The problem at this site is how to cover exposed nonpolar side chains that lie among acidic ones, since burying a carboxylate without a polar partner is costly. The target is a Bacillaceae UDP-4-amino-4,6-dideoxy-N-acetyl-beta-L-altrosamine N-acetyltransferase, and the binder is a 74-residue miniprotein. All structures and binding effects here are computed and would need experimental confirmation.

Target sequence: MMELRELTEEYLPIVLQWRNSDHVRFVMYNQDKISWEEHQSWFERISNNPAHRVFLYFAEQKPLGLVQISEINKNHKRCYWGFYIGEKDAPKGSGTKMGQLAIDKMFSDLQMNKICAEVMETNKISLAYHKKLGFEREGLFKQHIKNGDSYLNVVTMALLRENWKG

Starting binder: SFLDQFEKALKSSPNKQFAVAKQYKIFRKKYKSNPKLVSKLGELIAEKGAGSNFNEDELKDFFEALKKILEEAQ

This is the structural model for those sequences.
């Protein structure tokens, strides 16, 4: 049984442990560890913001990953998404299954038309992953993220409902 | 006690993360009037207790820390 469940407070410690792990935090825009207090403040902000929804991916009742759906615009039926697999020992294919369930939810339950993603140009794995799911490149934000003494480009990608095969 | 229940749930569960979340939920409800205590357990879980890789030494370390938190709250 694989499913998405909205993030609830009892899972905040597990999510923080994932977020602060090396395999997750080093692919985030902000690579610093987050304190428990910062994490609780984040949860309070998203709990009061209907345009930002956060889900946990469960397989056989075990939480394995996290999906964020942000900038949900009901007038334009457009949103952004981001995700990670938190558990290092997650079964092979967990990321693909999580992405499929999330995309289905965004097009079905949330009635979106367009799902947008921002992917660092250096993140070749994520670029290939999005392309595999049917995302297409729309543009490039040049020098969008400051990284130490240099800057990183961000590729913009999107998936339209009409191109989603389920 | 809560400590005994948590330890039994964690040691007997094939799904450590789910067991931890359930015990944290129970704790939050029981101690809702003491948000600092709830936060201390949340932080402890995030630091030591949320992974699938709990070995015997890690379990012992976790429950010793939890016991100290509960004793200091009395």
């Amino acid at each position: 049984m694989m499913e998405l469940r909205e993030l609830t407070e009892e899972y905040l410690p597990i999510v923080l442990q994932w977020r602060n792990s090396d395999h997750v935090r080093f692919v985030m825009y902000n690579q610093d560890k987050i304190s428990w207090e910062e994490h609780q403040s984040w949860f309070e902000r998203i709990s009061n913001n209907p345009a930002h929804r956060v889900f946990l991916y469960f397989a056989e009742q075990k939480p394995l990953g996290l999906v964020q759906i942000s900038e949900i615009n009901k007038n334009h039926k457009r949103c952004y998404w981001g995700f990670y697999i938190g558990e290092k020992d997650a079964p092979k294919g967990s990321g693909t299954k999580m992405g499929q369930l999330a995309i289905d939810k965004m097009f079905s339950d949330l009635q979106m038309n367009k799902i947008c993603a921002e992917v660092m140009e250096t993140n070749k794995i994520s670029l290939a992953y999005h392309k595999k799911l049917g995302f297409e490149r729309e543009g490039l934000f040049k020098q969008h993220i400051k990284n130490g003494d240099s800057y990183l480009n961000v590729v913009t990608m999107a998936l339209l409902r009409e191109n989603w095969k389920g | 006690s809560f400590l005994d229940q948590f330890e039994k749930a964690l040691k007997s569960s094939p799904n450590k993360q789910f067991a931890v979340a359930k015990q944290y939920k129970i704790f939050r409800k029981k101690y809702k009037s003491n948000p600092k205590l709830v936060s201390k357990l949340g932080e402890l879980i995030a630091e030591k207790g949320a992974g699938s890789n709990f070995n015997e030494d890690e379990l012992k370390d976790f429950f010793e820390a939890l016991k100290k938190i509960l004793e200091e709250a009395q």

Binder helix 2 lies along target E9, E10, Y11, P13 and I14 and reaches K62, P63 and E87. Helix 3 meets target P13, L16, W36 and Q40. Swaps always refer to the binder, and each variant is compared with the working design, the best so far.

Carrying Y24->F, the binder is probably weaker than the starting design. The helix 2 ring still lies against target E10 and P13 and now touches W36, but binder S39 loses its hydrogen bonds to target W36 and Q40. Those losses may outweigh the gains, which include a salt bridge from binder R28 to target E10.

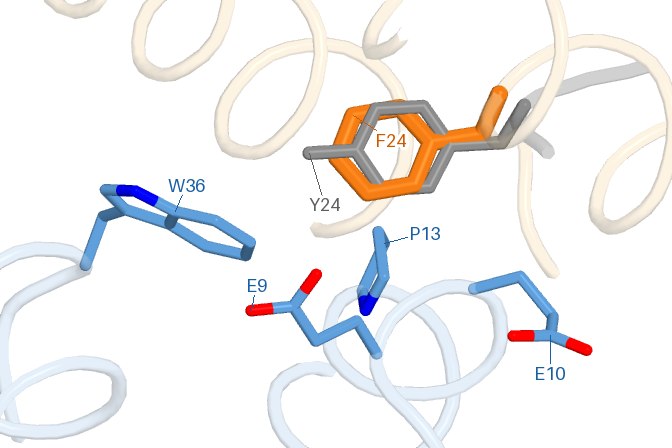
Y24->F beside target E9, E10, P13 and W36, with the old side chain gray, the new one orange and target residues blue. The close-ups each come from a single predicted structure, whose polar contacts are dashed; the text follows the consensus of the predictions, so the two can differ.

Together, N15->R and Q17->Y probably impair binding severely. Loop residue N15 normally hydrogen-bonds to the target Q61 backbone, while binder Q17 nestles against target I14, K62 and P63 and hydrogen-bonds to E87. The variant has no reliable pose. Larger side chains may not fit, but neither swap can be blamed individually.

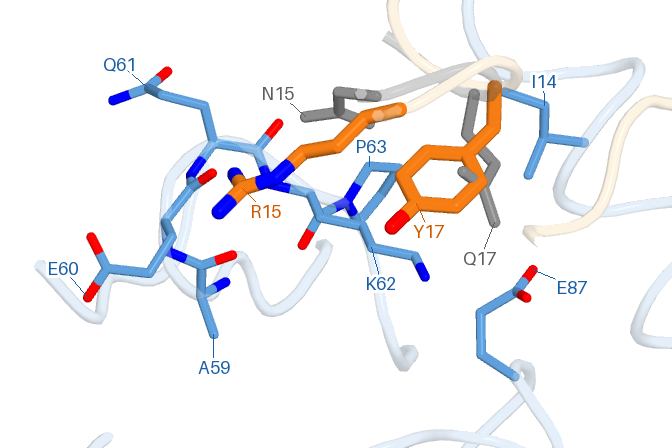
N15->R and Q17->Y laid onto the earlier design's pose, near target I14, Q61, K62, P63 and E87.

My guess is that A21->S greatly weakens binding. The alanine on helix 2 rests against target E10 and Y11, whereas serine keeps only Y11. A hydroxyl may be poorly accommodated in a close fit that suits a methyl group.

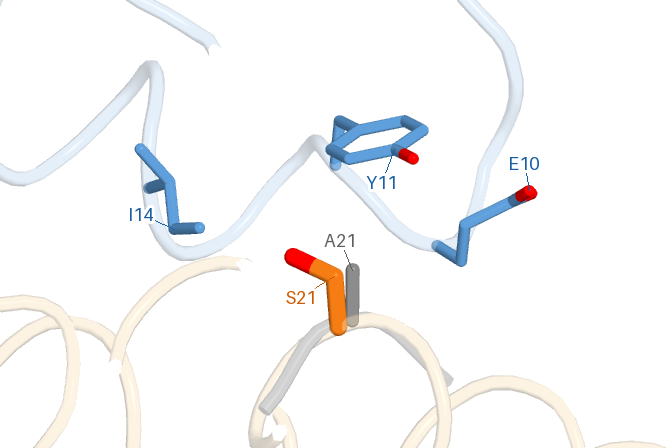
A21->S beside target E10, Y11 and I14.

The S33->G change seems to do essentially nothing to predicted binding. Neither residue makes lasting contact with the target from this loop, and the working design keeps serine.

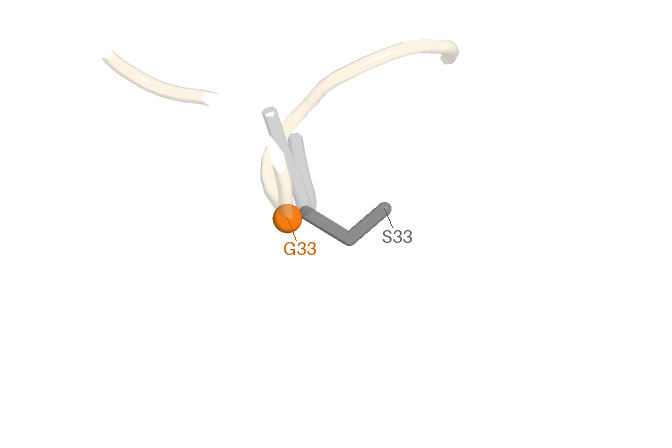
S33->G, with no target residue close enough to draw.

Against the working design, S39->Y likely loses on binding by a wide margin. Serine on helix 3 hydrogen-bonds to target Q40 and, through a backbone interaction, to W36. With tyrosine the model finds no dependable placement for the binder, perhaps because the ring needs too much room.

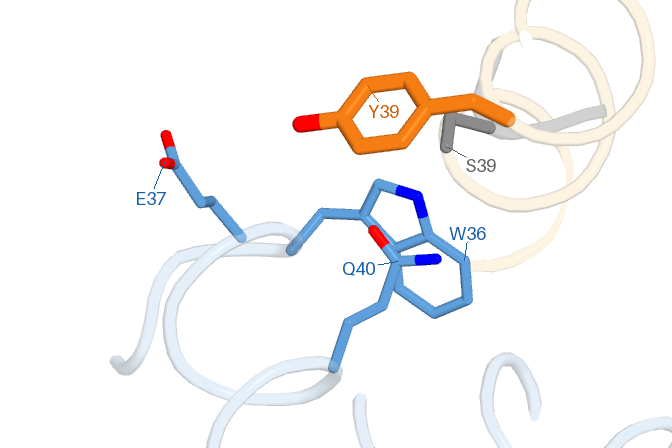
S39->Y near target W36, E37 and Q40.

For E43->Y, predicted affinity is sharply diminished. The glutamate on helix 3 leans on target W36, close to the like charge of E37. Tyrosine removes that repulsion and still touches W36, but the backbone hydrogen bond between binder S39 and target W36 disappears. The ring's bulk may cost more than removing the charge gains.

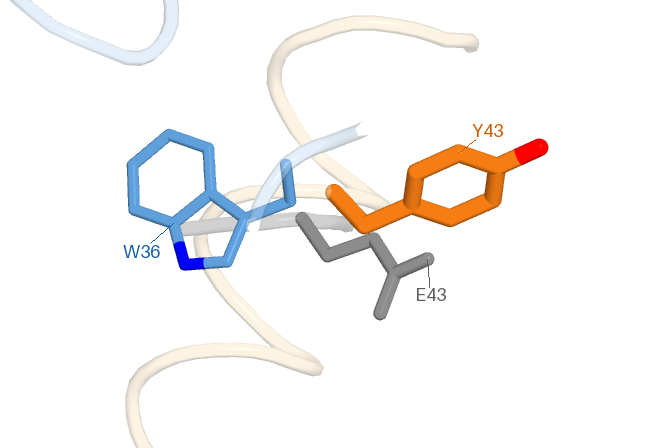
E43->Y beside target W36.

Carrying Y24->W and E43->Q, the binder is probably stronger, and this variant becomes the working design. Tryptophan spans target E10, P13 and W36 and hydrogen-bonds to the E9 backbone. Glutamine keeps glutamate's size, sheds the charge near target E37 and hydrogen-bonds to the W36 backbone. The gain comes despite lost hydrogen bonds from binder S39 and G51, and this comparison cannot divide the credit between the swaps.

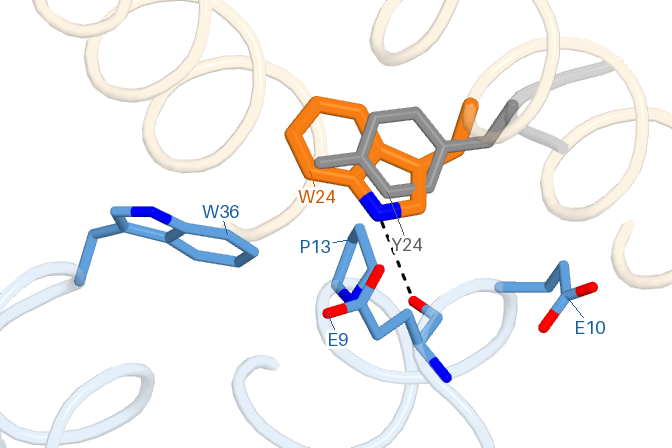
Y24->W beside target E9, E10, P13 and W36.

W24->M probably impairs binding badly. In place of the indole's contacts with target E9, E10, P13 and W36, there is no trustworthy pose. Methionine is hydrophobic too, so I infer that this surface needs a broad, rigid ring.

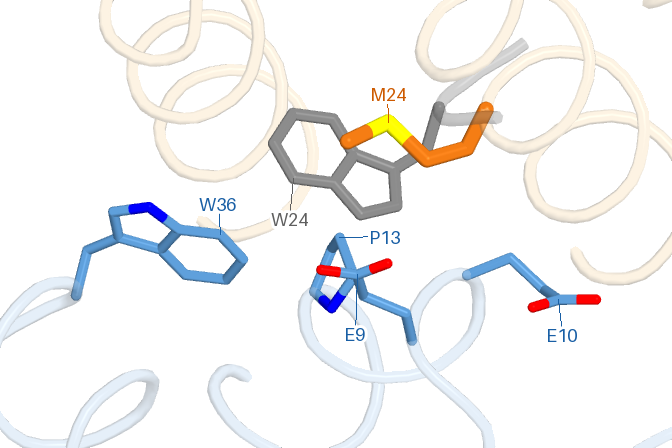
W24->M near target E9, E10, P13 and W36.

My guess is that Q17->L weakens binding substantially. Leucine still touches target I14 and P63, but it lies against E87 without glutamine's hydrogen bond, plausibly leaving the carboxylate short of a partner. Binder A50 also loses contact with the target's own Q17.

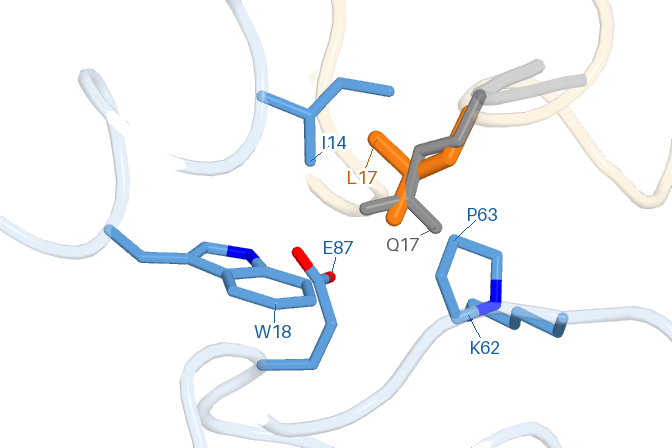
Binder Q17->L among target I14, W18, K62, P63 and E87.

The R28->M change seems to help predicted binding and is carried forward. Methionine keeps the helix 2 contact with target E9 but gives up arginine's salt bridge. Binder V20 gains contact with target I14, while W24 loses its hydrogen bond and Q43 and A46 lose some packing. An exposed salt bridge may be worth little in water, though the contacts do not clearly explain the gain.

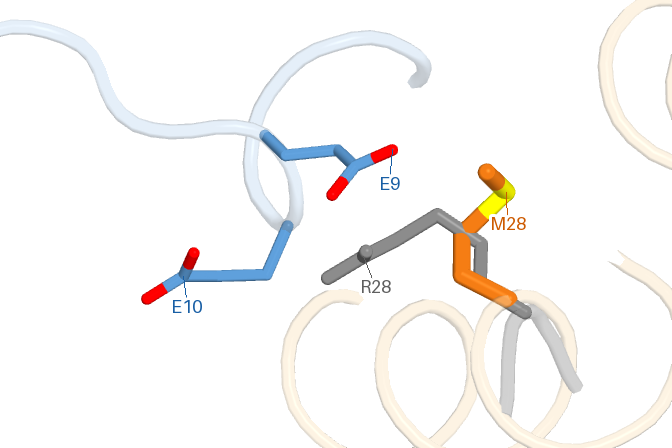
R28->M beside target E9 and E10.

Against the working design, I45->T likely wins on binding, so it is kept. Both side chains touch target P13 from helix 3. With threonine, binder Q43 regains target W36, A46 regains P13, and S39 packs against E37, although a backbone hydrogen bond between binder P14 and target K62 is lost. The smaller residue may let the helix settle closer.

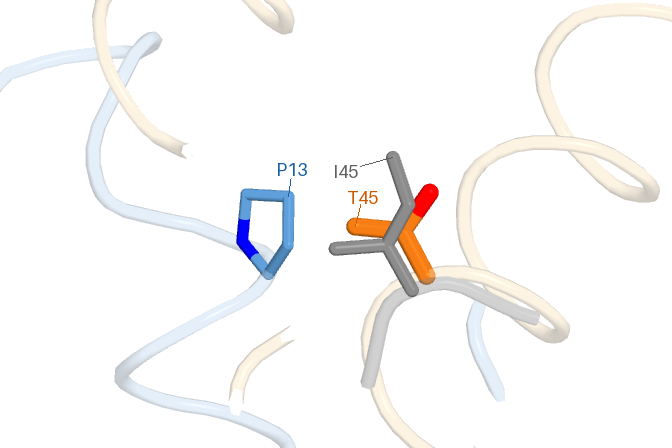
I45->T beside target P13.

For S39->F, predicted affinity falls steeply. Serine at this stage touches and hydrogen-bonds to target E37, whereas the phenylalanine variant has no credible pose. Tyrosine behaves similarly, which points to ring bulk as the likely difficulty.

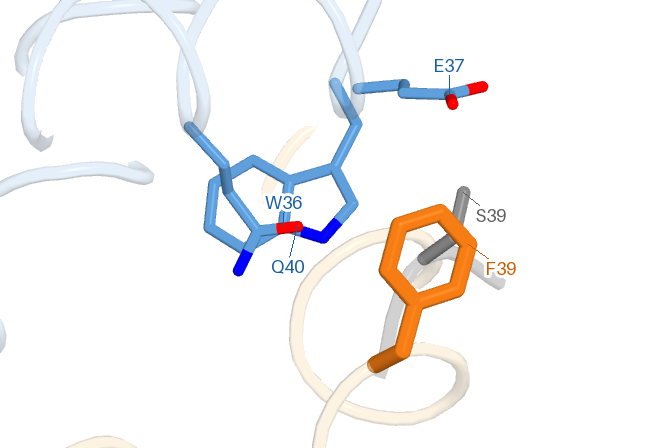
S39->F near target W36, E37 and Q40.

Carrying W24->Y, the binder is probably weaker than the working design. Tyrosine reaches the same target residues, E10, P13 and W36, but despite some new contacts nearby, binder V20 loses target I14 and S39 loses E37. Because Q43 stays in place, this reversal suggests that tryptophan contributes in its own right, perhaps through its larger face.

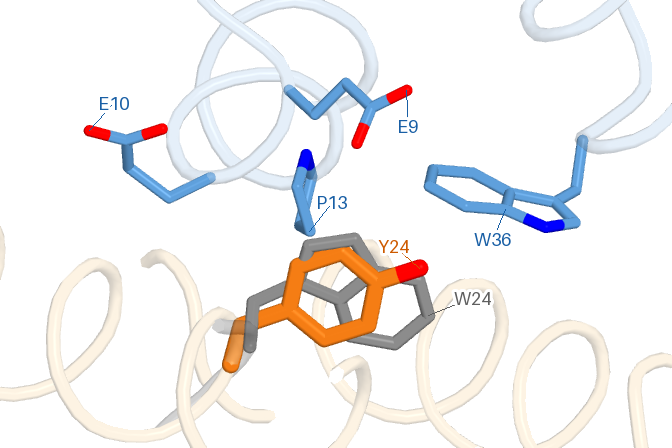
W24->Y beside target E9, E10, P13 and W36.

S39->N probably makes little difference to binding. Asparagine trades serine's hydrogen bond and packing with target E37 for contact with W36. A modest polar side chain appears tolerable here, but serine stays.

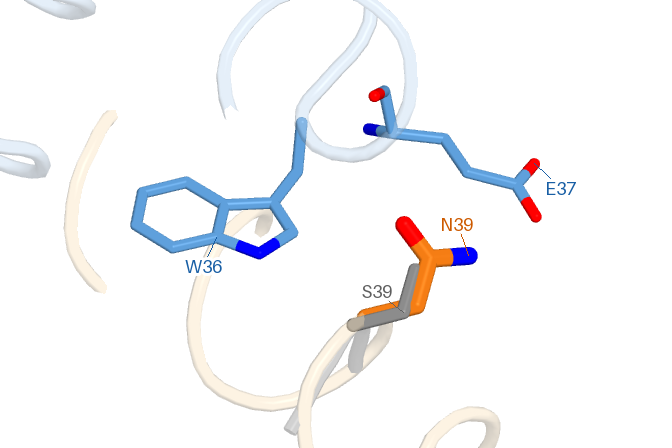
S39->N beside target W36 and E37.

My guess is that Q17->L with S39->N weakens binding. Asparagine touches target W36 and keeps a hydrogen bond to E37. Leucine adds contact with target K62 but again forfeits the hydrogen bond to E87. Since S39->N alone is about neutral and Q17->L alone is unfavorable in an earlier design, leucine is the likelier cause.

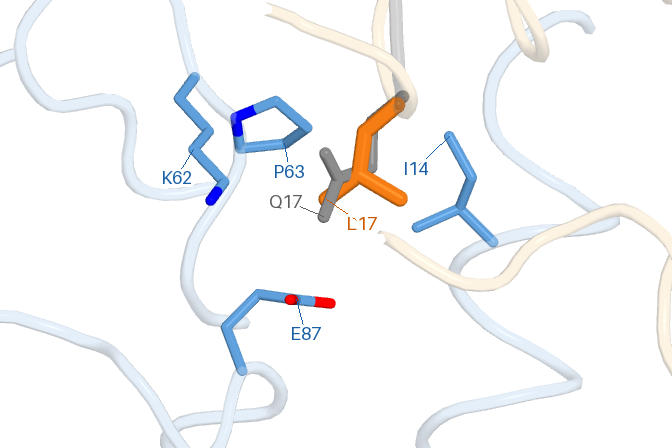
Binder Q17->L beside target I14, K62, P63 and E87.

The paired V38->I and A46->V change seems to hurt predicted binding heavily. On helix 3, V38 only grazes target W36 and Q40, while A46 sits against P13 and L16. The variant yields no convincing pose. Crowding at position 46 is plausible, but neither swap is tested alone.

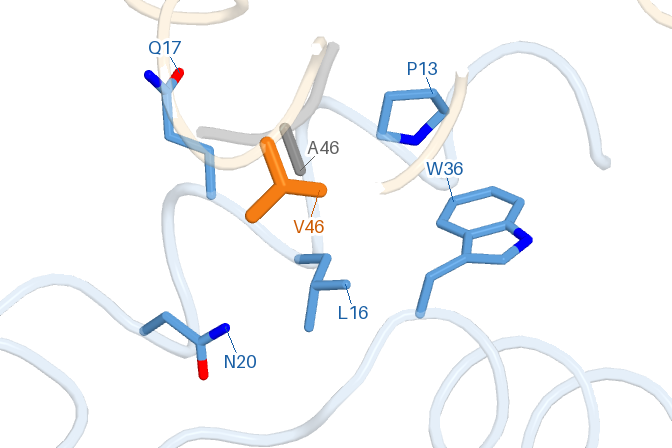
A46->V near target P13, L16, Q17, N20 and W36.

Against the working design, K22->L likely ties on binding. Neither side chain engages the target consistently from this spot on helix 2. Binder Q43 loses its packing against target W36 without evident consequence, and lysine stays.

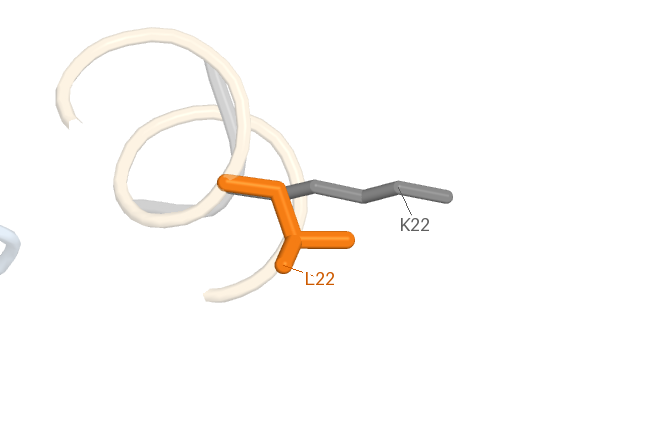
K22->L, with no target residue close enough to draw.

The best design overall carries Y24->W, R28->M, E43->Q and I45->T. It is predicted to bind far better than the starting design, with a confidently modelled interface.

Final binder: SFLDQFEKALKSSPNKQFAVAKQWKIFMKKYKSNPKLVSKLGQLTAEKGAGSNFNEDELKDFFEALKKILEEAQ

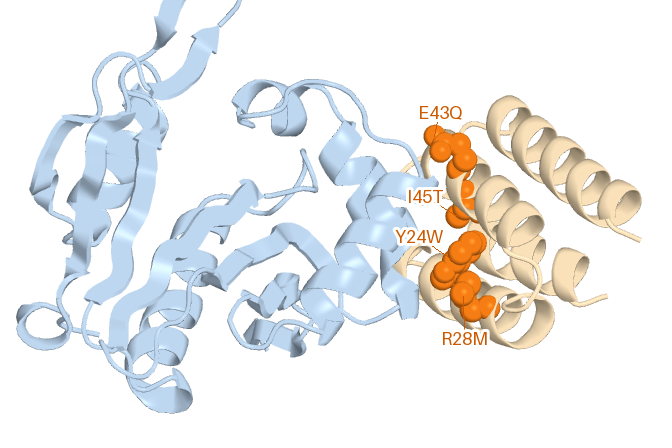
The final complex, with the target pale blue, the binder pale orange and side chains that differ from the start as orange spheres.

The predictions favor a broad aromatic at binder position 24, covering target E10, P13 and W36, with tryptophan the best of those tried. Around it they favor compact residues: alanine at 21 against target E10 and Y11, threonine at 45 against P13, and, less certainly, alanine at 46 against P13 and L16. Methionine at 28 suits target E9 better than arginine does, so an acidic neighbor need not call for a positive charge.

Neutral polar groups carry the other modelled contacts that the swaps probe: glutamine at binder 17 for target E87, serine or asparagine at 39 beside W36 and E37, and glutamine at 43 for the W36 backbone, though that swap is never isolated. Binder N15 and S52 add hydrogen bonds to target Q61 and E87, and V20 and A50 cover I14. The predictions argue against aromatic rings at 39 or 43, serine at 21, leucine at 17 and a flexible chain in place of the ring at 24.